# Mutating a three-helix minibinder against a Pseudomonadota ATPase: what each change did

The target is an ATPase from Pseudomonadota, and the sequence used here may be only one domain of it.

Target sequence: MKAGARPFKPDSREKLFPEQGHDPYKRQAKLREPTVCPVCGAVYREGRWQWAARVSGAEEVVCSACHRIADGMPAGYLYIEGAFDSHDRVELLQLLRHHETRARSEHPMERIITIDERFERTVVTTTGIHLARELGAALERAFHGCLELKFSKAENLLRAYWHR

The starting binder is a 77-residue minibinder with three helices and one short strand.

Starting design: QLSEEDYDLFWDLFFDYLDARQGGGDDDDDEITFSYEDDDEFIEFMLEFLRDNDDDEYARLLRELFEEFLRDRLLRQ

Modelled complex:
């Protein structure tokens, strides 16, 4: 593959060890370890949120996922369009919850916020971009159809569009 | 399992890779359209880059992290 108008090269030092990171959500404050989210109980340790026993005396900071849920501010959107009979609708909801459970166990910051079902359209919102993307892939595998992914750098949002 | 910073690094690199490939306008339209085929293309690009730079200490560290990223990510668990 060849870059278009701009060359691309992974910069070795700055990309590997960013002074403040390139994630605007996390640049402002490095979390002490351990830190616990008082809302969901996730523990920040080894540079990541994980499910672990609460540690006595740990600092308390509400995690980004719980913040997004409280504020209603998704990072990911999955738009599901197409007709589902009652059997397929049950299967759809089970698929969404199965993949959230799996993703959340390893990446506590990836969660579903809402599943809003309307006639022939369902919109799923997520706290992280990766879950929205993975749910779209799971739909494509289970129900086929067409999946398109769009990432907006200005909004820092991922929108997955799936239809059949 | 990777730290959040290391996990986010590879996703930032992925989107930078896609943005550069599109040769996008620098100002207005920063929306990137992609598919899962782009994942495989990015993985191939990174493995080739890391192989070509195996003398560089930081490239060797990046390779170790990238291999863990491939094992840990939502793509391949």
């Amino acid at each position: 593959m060849k870059a278009g108008a701009r060359p691309f090269k992974p910069d070795s030092r700055e990309k590997l060890f960013p002074e403040q990171g390139h994630d605007p959500y996390k640049r402002q404050a490095k979390l002490r370890e351990p830190t616990v989210c008082p809302v969901c109980g996730a523990v920040y340790r080894e540079g990541r949120w994980q499910w672990a026993a609460r540690v006595s005396g740990a600092e308390e900071v509400v995690c980004s996922a719980c913040h997004r849920i409280a504020d209603g501010m998704p990072a990911g959107y999955l738009y599901i369009e197409g007709a589902f009979d009652s059997h397929d609708r049950v299967e759809l909801l089970q698929l969404l919850r199965h993949h959230e459970t799996r993703a959340r166990s390893e990446h506590p910051m990836e969660r579903i916020i809402t599943i809003d079902e309307r006639f022939e359209r369902t919109v799923v919102t997520t706290t992280g971009i990766h879950l929205a993307r993975e749910l779209g892939a799971a739909l494509e595998r289970a129900f086929h159809g067409c999946l398109e992914l769009k990432f907006s750098k200005a909004e820092n949002l991922l929108r997955a569009y799936w239809h059949r | 399992q990777l730290s959040e910073e290391d996990y986010d690094l590879f996703w930032d690199l992925f989107f930078d890779y896609l943005d550069a490939r599109q040769g996008g306008g620098d100002d207005d339209d920063d929306e990137i359209t992609f598919s899962y085929e782009d994942d495989d293309e990015f993985i191939e690009f990174m493995l080739e880059f890391l192989r070509d730079n195996d003398d560089d200490e930081y490239a060797r560290l990046l390779r170790e992290l990238f291999e863990e990223f491939l094992r840990d990510r939502l793509l391949r668990q």

Every structure here is a computer prediction, and the outcomes are scores derived from those predictions, not laboratory measurements.

In the starting model, the binder's first helix ran across the target. Near its beginning, E4 bonded to the target's G47 and W49 beside R48. Further along, L9 and L13 lay against K15, L16 and P10, F15 covered I129 and F151, and Y17 sat on F8. The binder's strand paired with a target strand, with I32 and F34 bonding backbone to backbone with F151 and L149. In helix 2, Y36 and D39 engaged R133, while F45, M46 and F49 gathered around P10. Y58 and L62 in helix 3 rested near L16. Acidic residues D8, D16 and D19 formed salt bridges with K26, K15 and K153.

## F15N/I32M

F15, in helix 1, rested on the target's I129 and F151. I32, in the strand, shared a backbone pairing with F151 and touched K153 with its side chain. The mutant made the first residue asparagine and the second methionine.

It was far inferior by the score, and the starting design remained the running best. The prediction gave no reliable placement for the mutant, so there are no new contacts to read. A likely contributor is the polar asparagine, which suits a greasy patch poorly, but the two mutations were not separated.

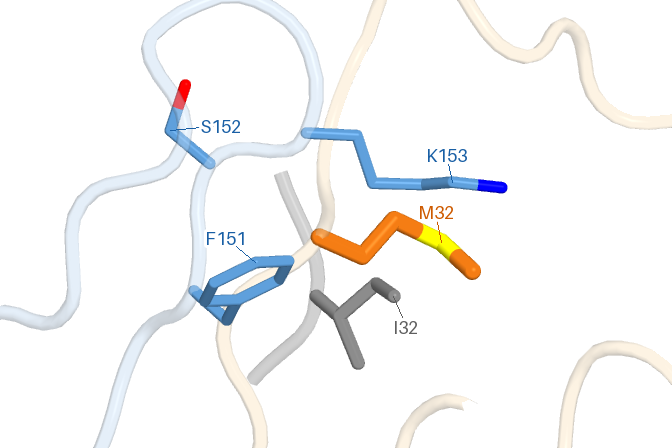
I32M laid onto the earlier design's pose, near F151, S152 and K153, with the old side chain in gray, the new one in orange and the target's residues in blue. These views use one predicted model apiece and draw its polar contacts as dashes; the description keeps to bonds found in a majority of the models.

## E31Y/F34Y

Both mutations fell in the strand. E31 lay along K150, while F34 touched R133, L149, K150 and L158 and paired its backbone with L149. Each became tyrosine.

The mutant ranked level with the running best, which stayed in place. Y31 kept K150 and added S152. Y34 kept the backbone pairing and its contacts with L149 and L158, and gained an H-bond to R133. Elsewhere, F45 lost P10 and Y58 lost L16. Tyrosine probably worked at 34 because it keeps the aromatic ring while adding a polar group that can meet R133.

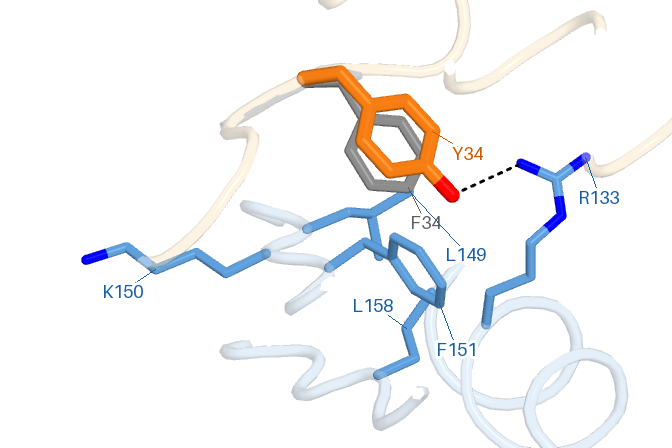
F34Y with target residues R133, L149, K150, F151 and L158.

## L2V/D26T/L74V

These three positions all lay in loops. L2 came only loosely near R48, and neither D26 nor L74 had a settled partner on the target. The mutations shortened two leucines to valine and replaced an acid with threonine.

The modelled interface deteriorated, and the running best was unchanged. None of the three new residues found a firm contact, and F45 lost its hold on P10. The contacts do not explain the drop well, nor do they show which mutation mattered.

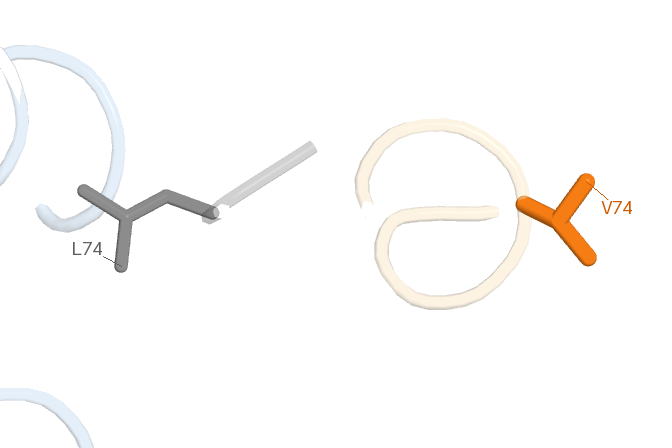
L74V, with the old binder laid onto the new pose; no target residue is close enough to be drawn.

## E4R/R21L

E4 sat at the start of helix 1, where its backbone bonded to G47 and its side chain lay on R48 and bonded to the backbone of W49. R21, at the far end of the helix, paired its backbone with G4. The mutant carried arginine at 4 and leucine at 21.

It was predicted to be severely damaging and was not carried forward. No dependable pose came back. Swapping an acid for a base beside the target's R48 probably introduced repulsion, though R21L may have contributed.

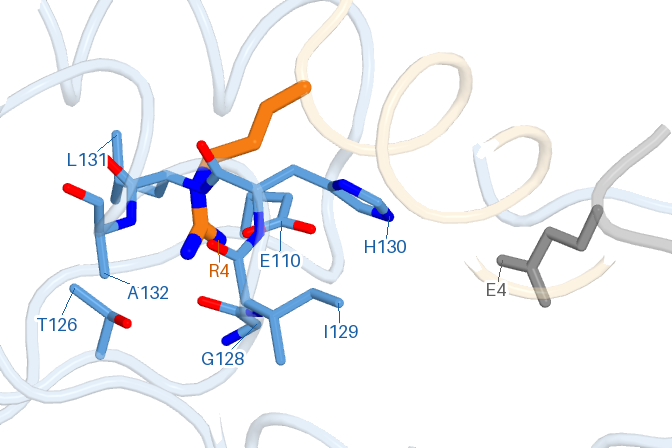
E4R laid onto the earlier design's pose, with target residues E110, T126, G128, I129, H130, L131 and A132.

## F15H/Y17H

Here two aromatic residues in helix 1 became histidine: F15, which covered I129 and F151, and Y17, which lay against F8.

The mutant ranked far lower, leaving the running best as it was. Its placement on the target could not be trusted. Histidine is more polar than phenylalanine, so it was probably a poor match for the greasy surface formed by I129 and F151. How much Y17H added is unknown.

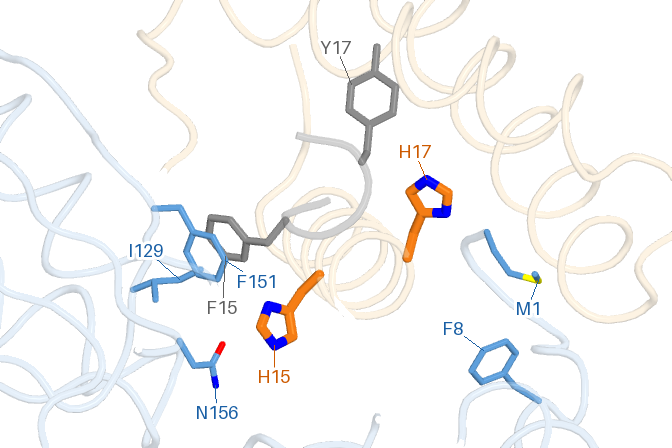
F15H and Y17H with target residues M1, F8, I129, F151 and N156.

## E4P/D30G

E4 again held G47, R48 and W49. D30, in the loop before the strand, touched A154. The mutations were to proline and glycine.

This mutant was expected to reduce affinity sharply, and the running best stood. The model again gave no trustworthy pose. Proline has no acidic group with which to replace glutamate's bond to W49, which may be part of the reason, but D30G changed at the same time.

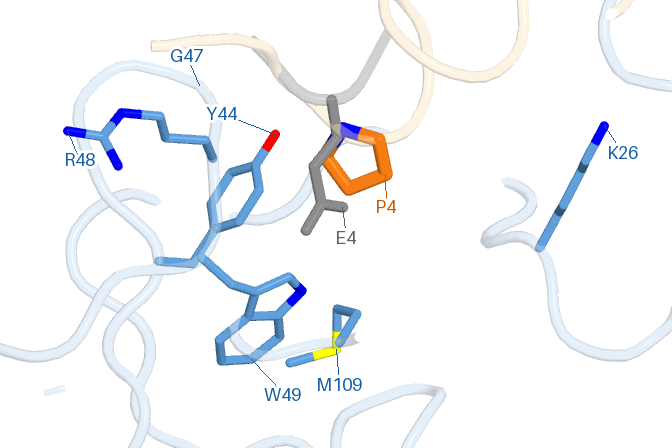
E4P with target residues K26, Y44, G47, R48, W49 and M109.

## Q1I/A20L/F34H

Q1 lay on R48 and its side chain bonded to the backbone of E106. A20 touched F8 from helix 1, and F34 held its strand position against R133, L149, K150 and L158. They became isoleucine, leucine and histidine.

The modelled interface deteriorated greatly, so nothing was carried forward. This time there were contacts to compare. I1 kept R48 but lost the bond to E106, L20 still met F8, and H34 kept its backbone pairing, R133 and L149 but lost K150 and L158. L9, D16 and M46 each lost a contact too. Isoleucine's side chain cannot form H-bonds, which accounts for the loss at E106, but not for the whole drop.

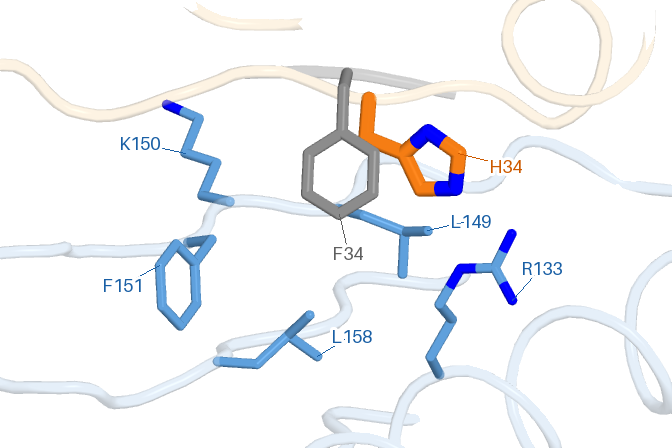
F34H with target residues R133, L149, K150, F151 and L158.

## I32W/D72Y

I32 paired with F151 and touched K153. D72, in helix 3, sat near E106, an unfavorable meeting of like charges. The mutant placed a large aromatic residue at each position.

It was far inferior by the score, and the running best was retained. There was no reliable pose to interpret. Removing the like charge at 72 did not rescue the mutant. Tryptophan is much bulkier than isoleucine and may have fitted badly, but the pair was not separated.

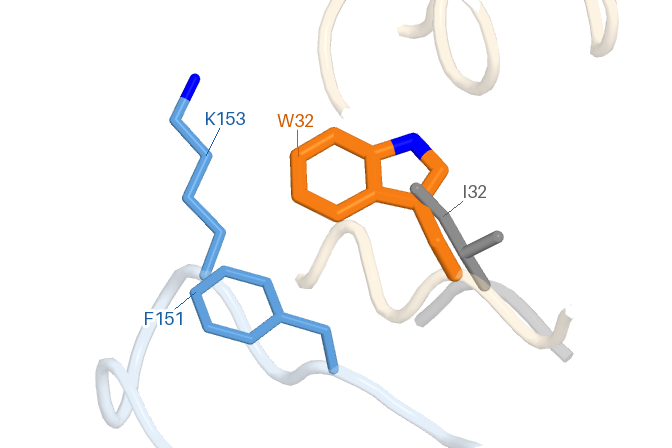
I32W with target residues F151 and K153.

## S3A/I32L/M46L

S3 touched G47 from the loop before helix 1, I32 held its place beside F151 and K153, and M46 lay on P10 from helix 2. All three changes were modest in size: alanine, leucine and leucine.

Even so, the mutant was predicted to be highly damaging, and the running best did not change. The model offered no dependable placement. Leucine is as greasy as isoleucine, so loss of hydrophobicity at 32 cannot be the explanation, and the contacts suggest no other.

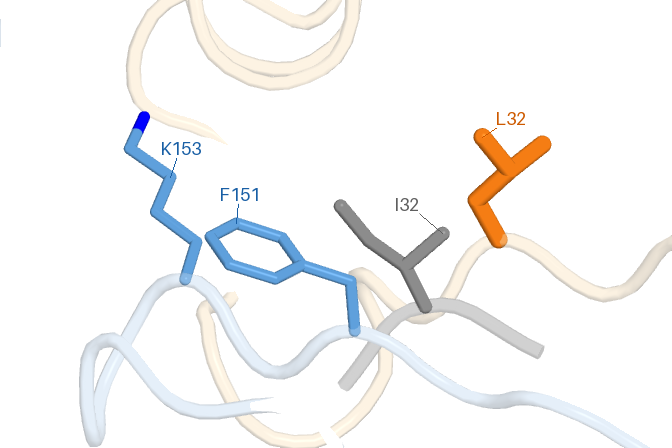
I32L with target residues F151 and K153.

## E4K/Y17F/D19P

This mutant changed three helix 1 residues: E4, with its bonds to G47 and W49; Y17, resting on F8; and D19, in a salt bridge with K153. They became lysine, phenylalanine and proline.

It ranked far lower and was set aside. Its pose was not reliable. Several problems may have combined: a base near R48, a lost acid opposite K153, and a proline, which tends to disrupt helices. The result cannot apportion blame among them, and it says little about Y17F.

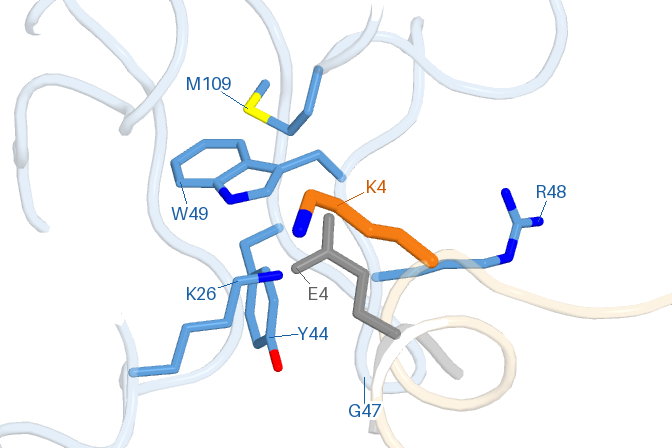
E4K laid onto the earlier design's pose, with target residues K26, Y44, G47, R48, W49 and M109.

## E4D/E41K/L62V

E4 kept its acid but lost some length by becoming aspartate. E41, in helix 2, had no firm target partner and became lysine. L62, which met L16 from helix 3, became valine.

Overall, the mutant was tolerated, scoring about even, and the running best stayed. D4 reproduced all of glutamate's contacts with G47, R48 and W49, probably because it carries the same charged group. V62 lost L16, as might follow from its shorter side chain. Elsewhere, D6 gained a salt bridge with R13, L13 reached F8 and F14 reached R133, while F45 and M46 lost P10 and Y58 lost R13.

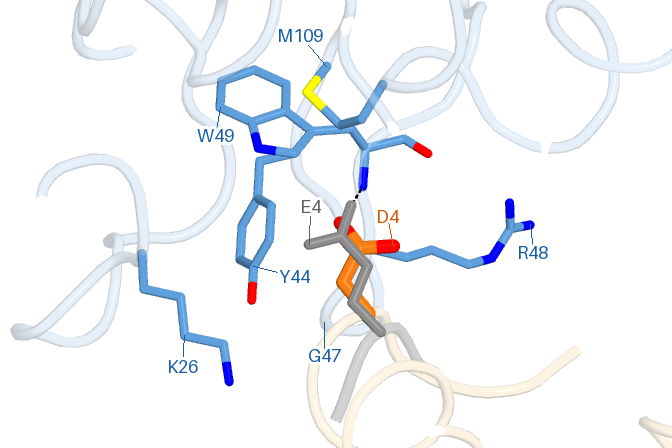
E4D with target residues K26, Y44, G47, R48, W49 and M109.

## D30I/Y36E

D30 touched A154. Y36, at the start of helix 2, bonded to R133 and lay against R133, A137, L147 and L149. The mutations were to isoleucine and glutamate.

Predicted affinity was essentially unchanged, and the running best was kept. I30 came only loosely near F151, S152 and K153. E36 gave up tyrosine's broad contact but formed a salt bridge with R133, and M46 lost P10. The attraction between opposite charges may have offset the lost surface.

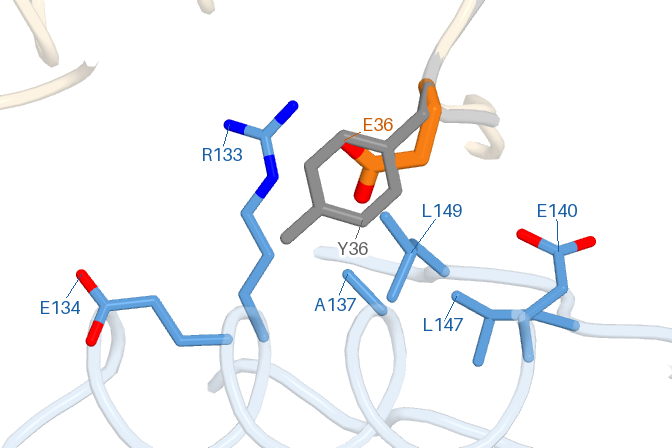
Y36E with target residues R133, E134, A137, E140, L147 and L149.

## E4D/L9A/F15L

All three mutations lay in helix 1. E4 held G47, R48 and W49, L9 rested on K15 and L16, and F15 covered I129 and F151. They became aspartate, alanine and leucine.

The modelled interface improved, and this mutant became the running best, carrying all three mutations forward. D4 again kept every contact of E4. A9 was left with only a loose approach to L16, and L15 kept F151 but not I129. L13 gained F8 and L16, D30 gained an H-bond to S152, and F34 lost K150. Leucine probably served at 15 because it is still greasy. The contacts do not show which mutation produced the gain.

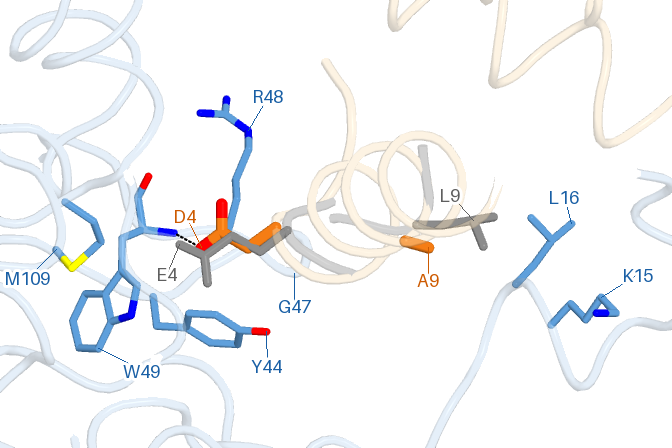
E4D and L9A with target residues K15, L16, Y44, G47, R48, W49 and M109.

## F34L/Y58F

In the new running best, F34 touched R133, L149 and L158 and paired its backbone with L149. Y58, in helix 3, lay on R13 and L16. The mutant replaced them with leucine and phenylalanine.

It scored on a par with the running best, which was not replaced. L34 kept the backbone pairing and L149 but lost R133 and L158. F58 kept R13 and L16 and added D11 and S12. I32 gained F151, and T33 exchanged its side-chain packing against E148 and K150 for an H-bond to K150. W11 lost L158. The broader contact at 58 may have balanced the smaller side chain at 34.

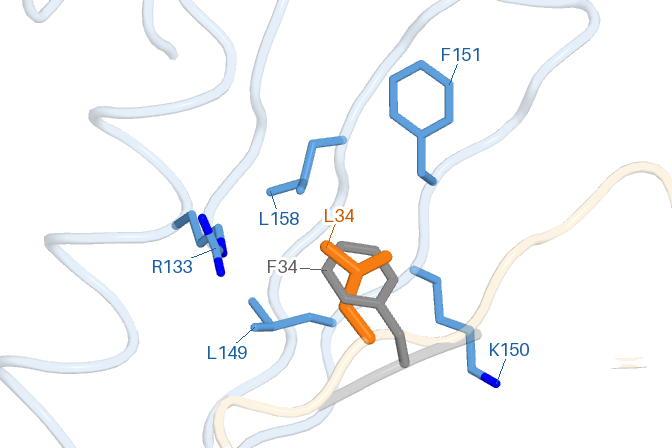
F34L with target residues R133, L149, K150, F151 and L158.

## S35L/F49Y

S35, just after the strand, came only loosely near L149. F49, in helix 2, lay on P10. The mutant had leucine at 35 and tyrosine at 49.

It was superior by the score and became the running best, with both mutations kept. Y49 held P10 and added contact and an H-bond with D11; L35 came loosely near L147 as well as L149. Y36 shifted, gaining contact and an H-bond with E134 while losing its bond to R133's backbone and its contact with L147. E37 now sat near the like-charged E140. Tyrosine's hydroxyl, which phenylalanine lacks, plausibly helped at 49, but S35L was not tested apart from it.

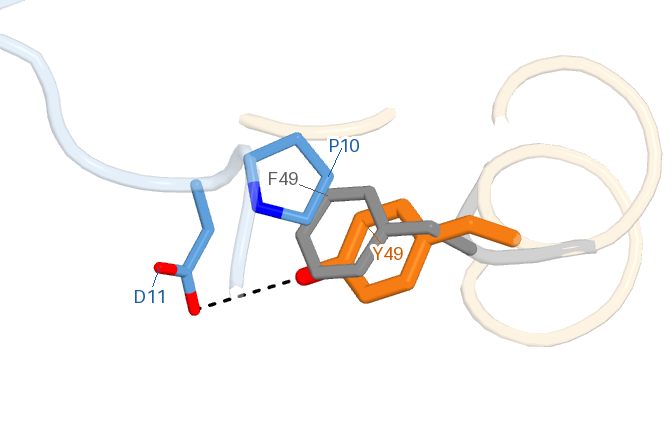
F49Y with target residues P10 and D11.

## The final design

The overall best was this mutant, which carried E4D, L9A, F15L, S35L and F49Y. It ranked far higher than the starting design, and its interface was predicted with confidence.

Final design: QLSDEDYDAFWDLFLDYLDARQGGGDDDDDEITFLYEDDDEFIEFMLEYLRDNDDDEYARLLRELFEEFLRDRLLRQ

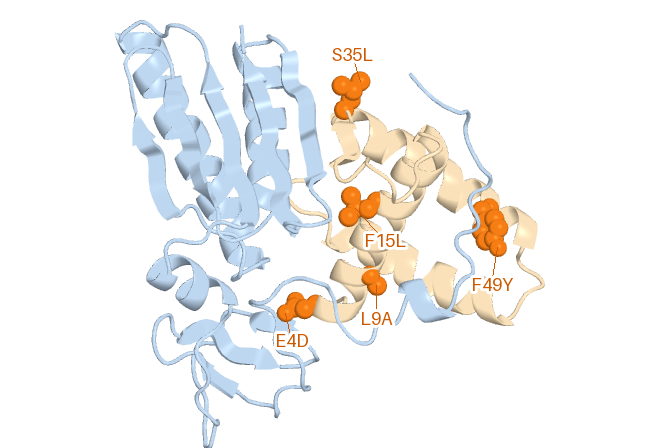
The whole final complex, with the target in pale blue, the binder in pale orange, and the side chains that differ from the start as orange spheres.

## What this target wants from a binder

The predictions favored an acid at binder position 4, where aspartate and glutamate made the same contacts with G47, R48 and W49. Mutants with arginine, lysine or proline there all fell far behind, though always alongside other mutations. Position 15 appeared to want a greasy side chain against F151: leucine was part of an improvement, while asparagine and histidine appeared only in mutants that did much worse.

In the strand, the safest choice was to keep I32. Methionine, leucine and tryptophan all appeared in badly ranked mutants, so being greasy was not enough, although none was tested alone. Position 34 was more forgiving. Tyrosine and leucine broke even in their pairs, while histidine came with a large drop in a triple mutant. Its backbone pairing with L149 survived every change.

Around R133, position 36 accepted either tyrosine or glutamate, and D39 kept a salt bridge in the final model. Near P10 and D11, tyrosine at 49 looked promising because it offers both a ring and a polar group. The final model also kept acids opposite basic target residues, with D8 facing K26 and D19 facing R6 and K153, and it placed L74 and L75 against the target's helices.

The predictions therefore advise against basic residues near R48, polar replacements at position 15 and proline within helix 1. They also suggest caution with even conservative swaps at I32, and testing mutations singly wherever a combination left the cause unclear.